# Nanobody mutants against an acidic helical site on an ATP-cone domain

A surface crowded with carboxylates is a difficult one to bind. Acidic side chains are well solvated, so a binder must repay the water it displaces through salt bridges, hydrogen bonds or packing. The largely helical, glutamate-rich site studied here, on the ATP-cone domain of 2-phosphoglycerate kinase from *Methanopyrus kandleri*, posed this problem.

Target sequence: RRIRVKSRHYEMPFSRGVLARSLTAIGVEPHKAYEIALKIKEELQDEGIEEISTDELADIIRTKLEEIDETLAERYELWRRIKKREE

Starting nanobody (VHH): AVQLQASGGGFVQPGGSLRLSCAASKFTFSTAAMGWFRQAPGKEREFVSAISSDGDDTYYADSVKGRFTISRDNSKNTVYLQMNSLRAEDTATYYCARPRLPYSRRLGSERAYSVWGQGTQVTVSS

Structure prediction before any mutation:
């Protein structure tokens, strides 16, 4: 029922707020960022997916951004690489 | 925006062959599964074939198994549908599509797909 997001070190619930903040960090308007986050959650639930890795979630986010604007998808990938280095 | 361009359609006699291509742009093709659907006049769009992002898993509708082969070349951002032993019943507009979830478990359902090409016409007539 609840979606979990895993990395090799931890697991946490899927958070629309955390996802939306990631999108606003790369320039997505806040209202749109929350809409995208909700849509991703709904699509995962519709397919019955209850667990994904952080890398799988990033692929899903990038895929959604590609449908909107390829420049946003590129900014997300750059931002994600930077965040990964800081961890 | 993400673009899919299907091509390679045409007129062919029963028993003939055609190769459809679907060129993708403006997305990371190597992480995307891809599908082919078709729609005959007055009928609903139906699943034809799908292929996983790495090409290791292929899926076919029962009506085309053994006659159609899906493949992909990630270096060219292109998915192909080789159609052999064509029949009148294969006459349709063929569409390529990308699923909304890269890891979709429902590649045979058109509802799983969010990006659609414009289609290419295949006409099989004696």

All structures were predicted computationally, and every outcome was calculated from their interfaces rather than measured. Each mutant was compared with the template, the best design up to that point. Numbering is sequential along each chain, and residues belong to the nanobody unless marked as the target's.

## P102M/Y103N

This CDR3 pair was predicted to destabilize the complex severely. In the template, P102 rested against target D59, I60 and T63, while Y103 lay on target E56 and D59 and hydrogen-bonded to the latter. The mutant could not be placed reliably, so the fate of those contacts was unknown.

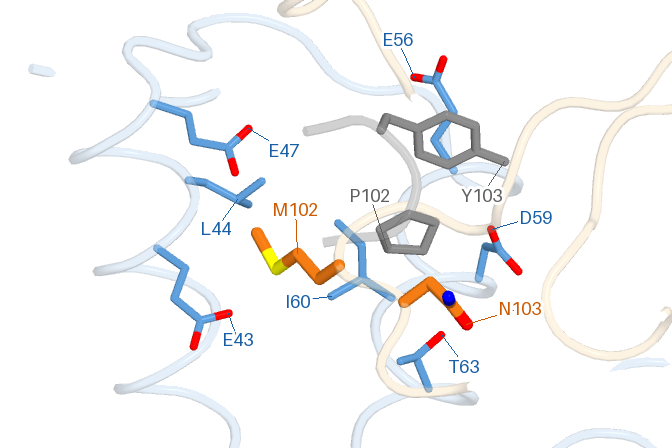
P102M/Y103N near target E56, D59, I60 and T63, with old side chains gray, new ones orange and target residues blue. Dashes in these pictures mark polar contacts in a single prediction; the description keeps to bonds found in a majority of the models.

## K26N/T28W/R98N

These mutations brought a large predicted loss. K26 had touched target E70, T28 had hydrogen-bonded to target E66, and R98 had bonded to the target's T63 backbone and paired with its E66 and E67. No dependable model emerged, although removing a cation from between glutamates was a plausible cost.

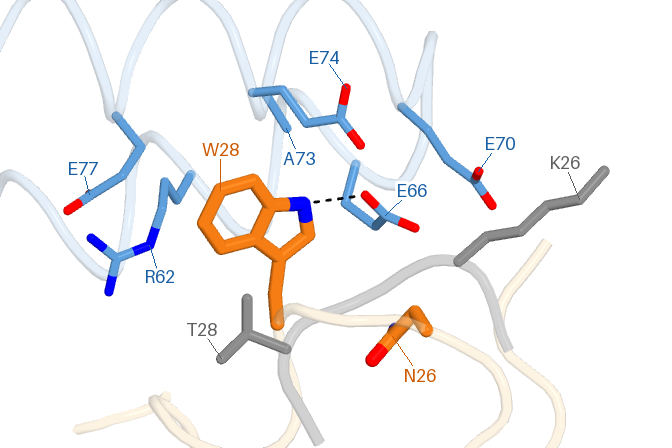
T28W and K26N with target R62, E66 and E70.

## L101F/Y103N/R105M

Predicted binding was sharply reduced by this CDR3 set. L101 had nestled among target E43, E47 and I60, Y103 had engaged target D59, and the R105 backbone had bonded to target E47. Phenylalanine may have been too bulky for the leucine's place, but the mutant's orientation was too uncertain to tell.

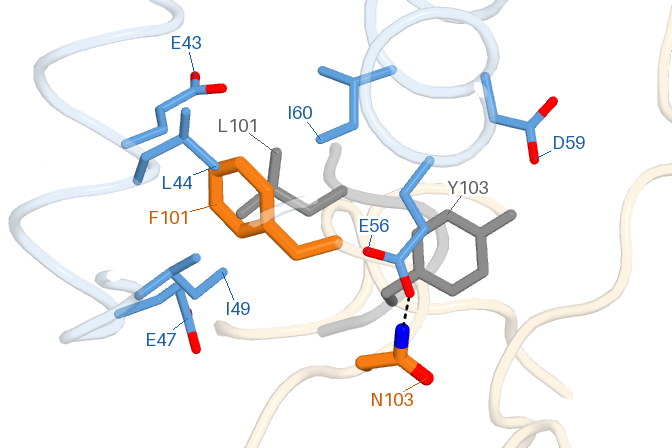
L101F and Y103N among target E43, E47, E56, D59 and I60.

## F27H/T31I/P99D

This combination was predicted to be strongly deleterious. In the template, F27 leaned on target E66, T31 hydrogen-bonded to target R62, and P99 grazed target T63. Aspartate at 99 might have loosened CDR3 or repelled the acidic surface, though no trustworthy structure supported either idea.

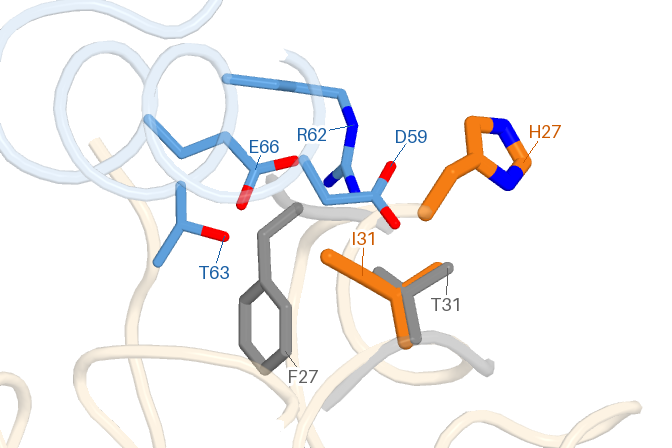
T31I and F27H laid onto the template's pose, beside target R62 and E66.

## R98Y/R100N/R106V

The mutant carrying these substitutions was predicted to bind far more weakly. R98 had formed salt bridges with target E66 and E67, R100 had lain against target E43, and R106 had paired with target D46. The binding mode became unclear, perhaps because so much complementary charge was removed at once.

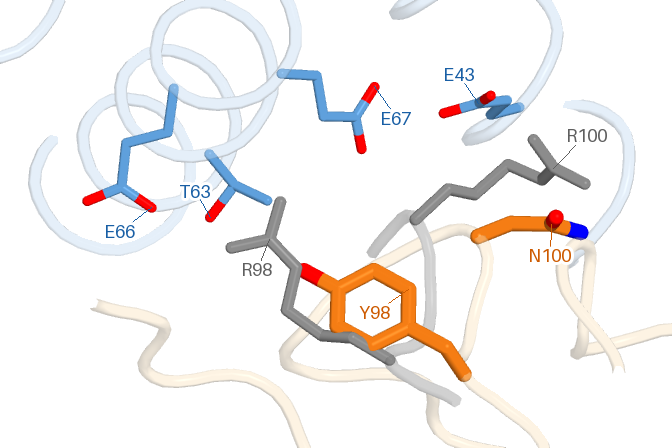
R100N and R98Y with target E43, T63, E66 and E67.

## T31Y/R111H

T31Y/R111H was predicted to destabilize the complex. Tyrosine still touched target R62 but lacked threonine's hydrogen bond, and histidine gave up R111's marginal contact with target D46. Elsewhere, V2 packing and the R98 salt bridge at target E66 disappeared, as did the S114 bond to target E67, suggesting a shift along that helix.

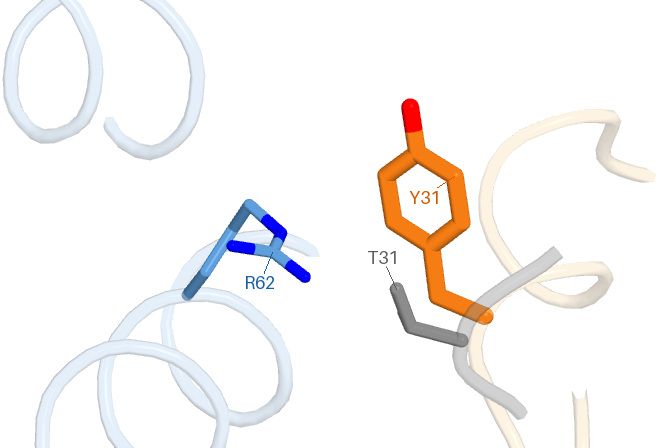
T31Y beside target R62.

## K26G/A112R

A large predicted loss followed these mutations. K26 in CDR1 had contacted target E70, whereas A112 in CDR3 only brushed target E47. With no settled placement for the mutant, the contacts offered no explanation, and an extra arginine near a glutamate was evidently no guarantee of a gain.

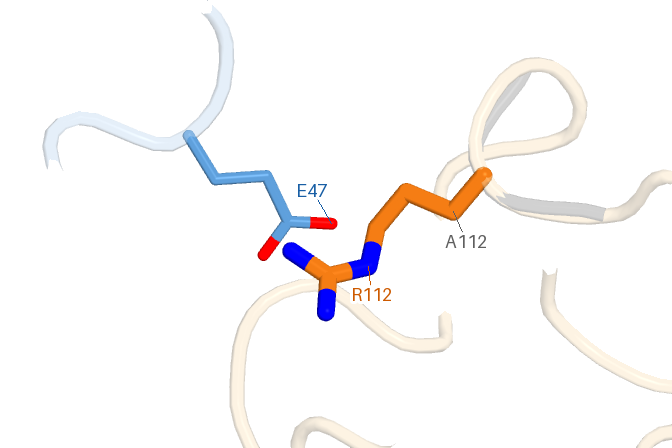
A112R superimposed on the template's pose, next to target E47.

## F27N/T31R

Predicted binding was improved by this CDR1 pair, and the mutant became the template. Neither new residue held a steady contact, so the F27 packing on target E66 and the T31 bond to target R62 were gone. T28 also lost its hydrogen bonds to target E66, and R98 its salt bridge to target E67.

In exchange, F29 settled against target A73. The loop may have rearranged to bring an aromatic ring onto a small nonpolar patch, but neither mutation could be credited alone.

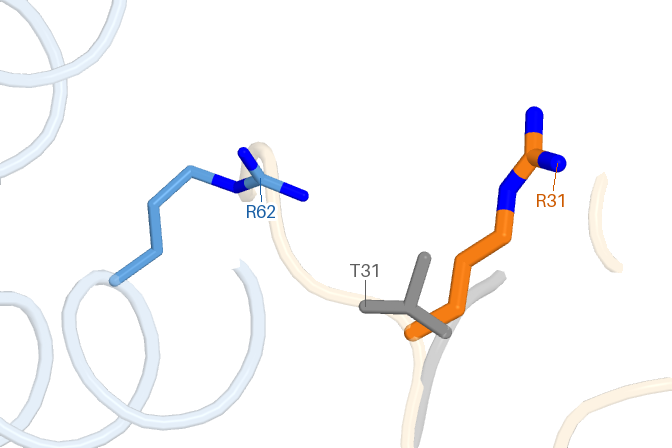
T31R beside target R62.

## R106L/S109L

These leucines were predicted to be highly deleterious. In the template, R106 formed salt bridges with target D46 and E47, while S109 had no persistent partner. Leucine could not supply that charge pairing, but without a reliable model the cause remained open.

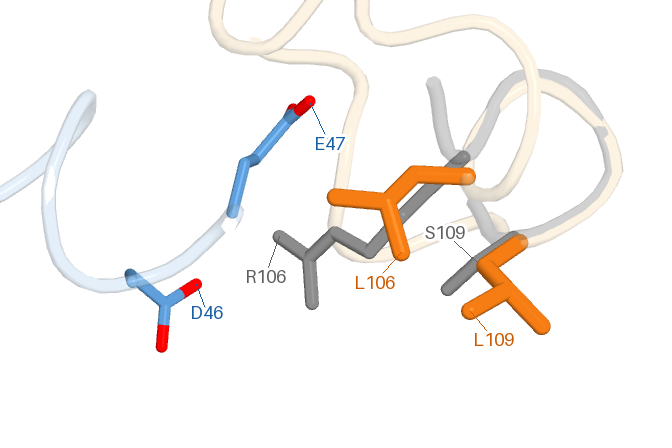
R106L/S109L laid onto the template's pose, with target D46 and E47.

## Y103K/R106L/S109L

With Y103K added to the same leucines, the mutant was predicted to bind more tightly, and all three mutations were carried forward. K103 kept none of the tyrosine's contacts with target E56 and D59. L106 retained packing on target E47 without the salt bridges, R111 took over the pairing with target D46, and F29 left target A73.

Only Y103K separated this mutant from the previous one, so it accounted for the reversal in this background. Since the lysine had no steady partner, longer-range attraction to the acidic surface was a possible reason.

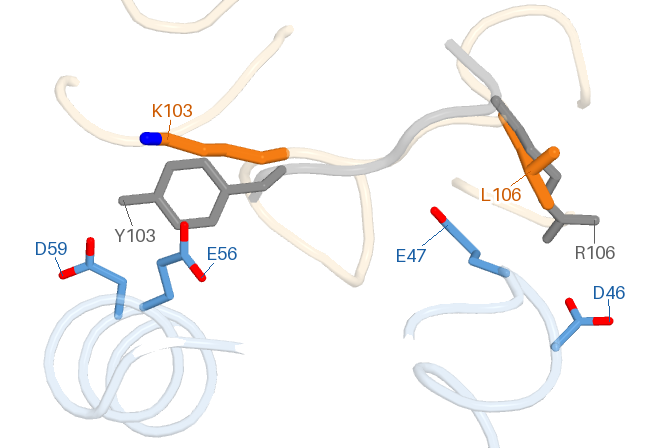
R106L and Y103K with target D46, E47, E56 and D59.

## P102A/L106R/A112L

This set was predicted to destabilize the complex greatly. P102 had covered target D59, I60 and T63, L106 had rested on target E47, and A112 had just reached that glutamate. No credible arrangement was obtained, though losing proline's ring could have cost both packing and loop rigidity.

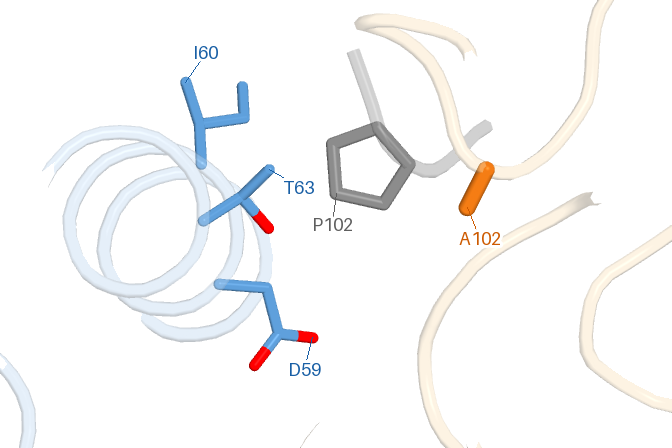
P102A overlaid on the template's pose, against target D59, I60 and T63.

## R100K/L106I

These conservative mutations gave a predicted gain and entered the template. K100 still lay against target E43 but dropped the salt bridge that arginine had made to target D46. I106 packed against target E47 as leucine had. Subtle differences in fit may have mattered, but no added contact explained the result.

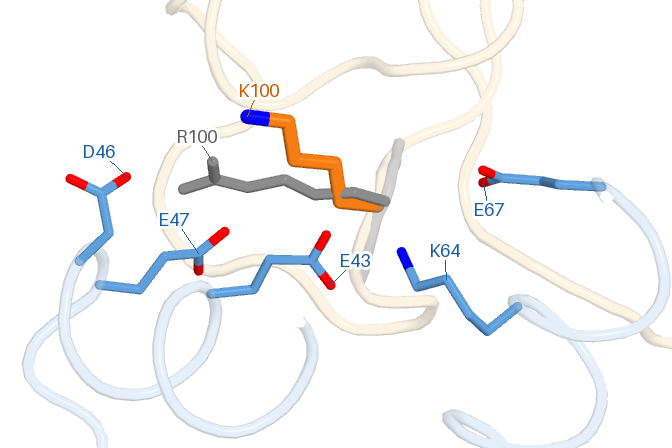
R100K with target E43, D46 and E47.

## K100R/S114G

Predicted binding was reduced with K100R/S114G. The restored arginine paired with target D46 and E47, and its backbone bonded to target K64. Glycine, however, lacked the hydroxyl that had bonded to target E67. V2 also left that glutamate, and R98 released the target T63 backbone. The added salt bridges apparently did not compensate.

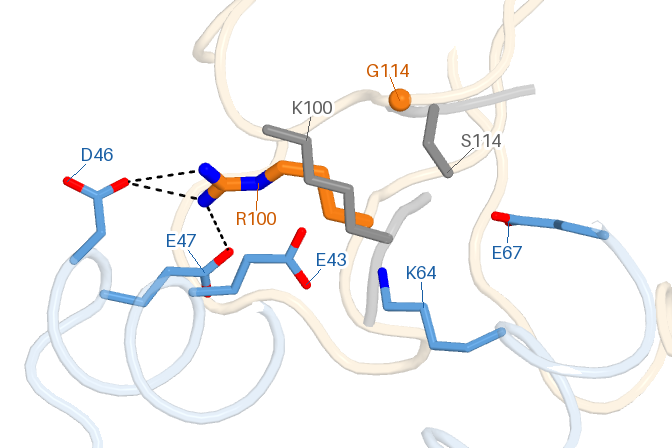
K100R/S114G among target E43, D46, E47, K64 and E67.

## P102M/S104G

This mutant was predicted to bind much more weakly. It replaced the proline seated on target D59, I60 and T63 and the serine bonded to target E47. Both changes could have made CDR3 more flexible, although no well-defined complex was available to check.

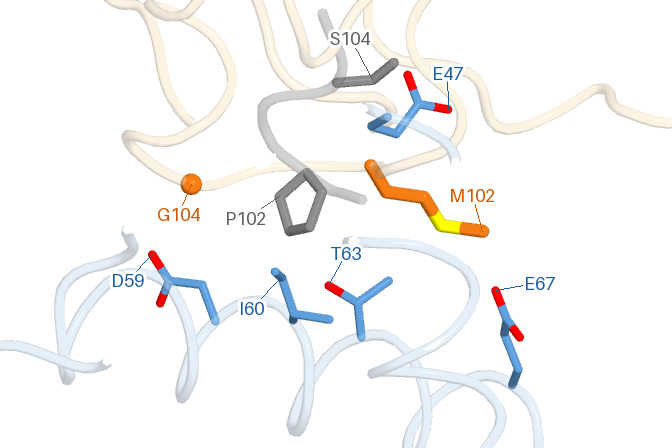
P102M/S104G with target E47, D59, I60 and T63.

## S30R/R98N

S30R/R98N was predicted to be deleterious. S30 in CDR1 had only skimmed the surface, whereas R30 packed against and hydrogen-bonded to target T63 and paired with target E66. N98 lost the arginine's bonds to those same residues, and V2 detached from target E66 and E67. An arginine reaching in from CDR1 thus seemed an incomplete substitute for one at the base of CDR3.

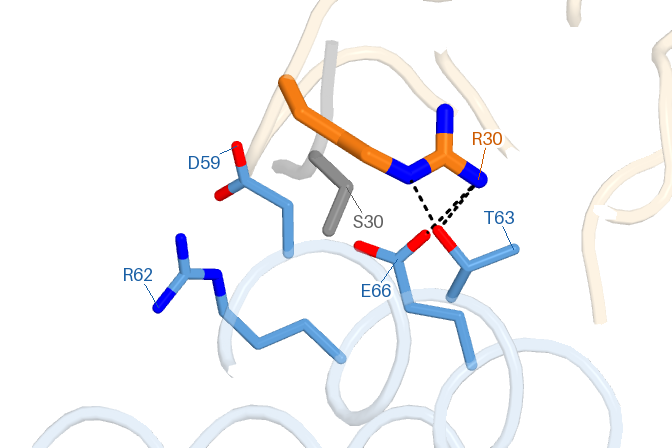
S30R near target R62, T63 and E66.

## P102A/S114N

The predicted loss from this pair was large. A102 touched target D59 but no longer reached target I60 or T63. N114 preserved the hydrogen bond to target E67, yet V2 and V115 stopped packing there, and V2 lost its backbone bond to target E66. A new contact between K103 and target E56 appeared too little to offset the thinner packing.

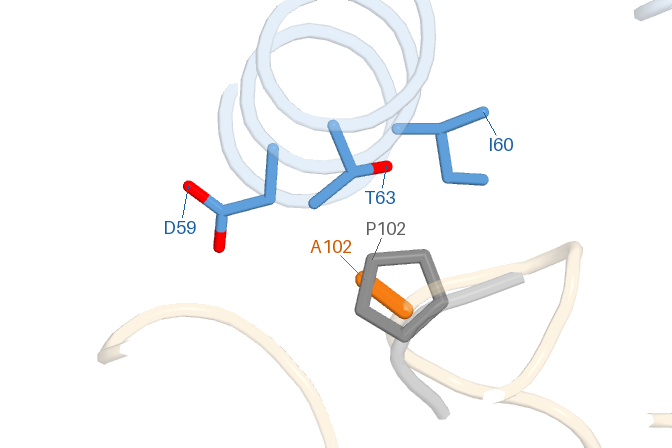
P102A against target D59, I60 and T63.

## R31S/K100R/I106R

Predicted binding was greatly reduced by these mutations. Position 31 remained without a steady partner, and R100 touched target E43 as lysine had. R106 kept the packing on target E47 and added a salt bridge to target D46 and a hydrogen bond to its backbone. Only the contact between R105 and target I49 was lost, which hardly explained so large an effect.

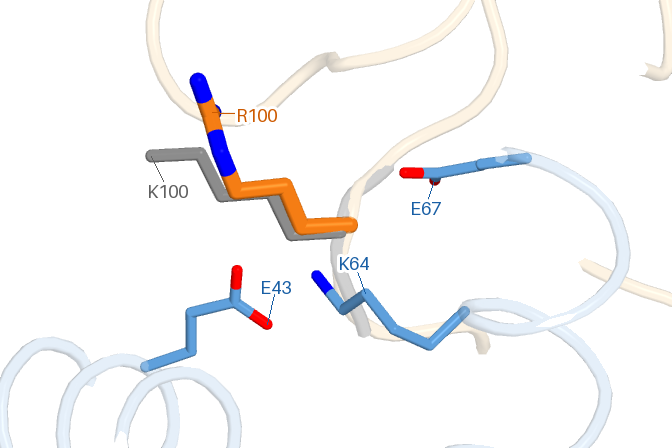
K100R with target E43, K64 and E67.

## The final template

The best design came from the R100K/L106I step. It carried F27N/T31R/R100K/Y103K/R106I/S109L relative to the starting nanobody and was predicted to bind far more tightly.

Final sequence: AVQLQASGGGFVQPGGSLRLSCAASKNTFSRAAMGWFRQAPGKEREFVSAISSDGDDTYYADSVKGRFTISRDNSKNTVYLQMNSLRAEDTATYYCARPKLPKSRILGLERAYSVWGQGTQVTVSS

Its interface was modelled with confidence. F29 again lay on target A73, also touching target R62, E74 and E77. Framework residues A1, V2 and S25 hydrogen-bonded to target E70.

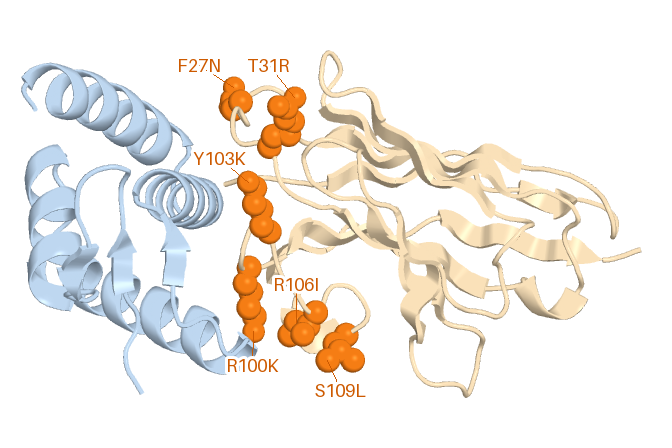
The final complex, with the target pale blue, the nanobody pale orange and side chains that differ from the start as orange spheres.

## What this target wants from a binder

The predictions favored a compact nonpolar center in CDR3, with L101 against target E43, L44, E47 and I60, and P102 against target D59, I60 and T63. Polar partners surrounded it: R98 for target T63 and E66, R111 for target D46, and the hydroxyls of S104 and S114 for target E47 and E67, respectively. Aromatic F29 and aliphatic V2 and V115 extended the packing.

The preferred combination also had lysines at 100 and 103 and isoleucine at 106, though the leucine mutants showed how much such choices depended on their neighbors.

The predictions argued against replacing R98, P102 or S114, since every mutant that did so fared worse, albeit always alongside other mutations. They also discouraged adding arginine merely to collect salt bridges. Even on this acidic surface, several mutants that gained ion pairs while losing packing were predicted to bind more weakly.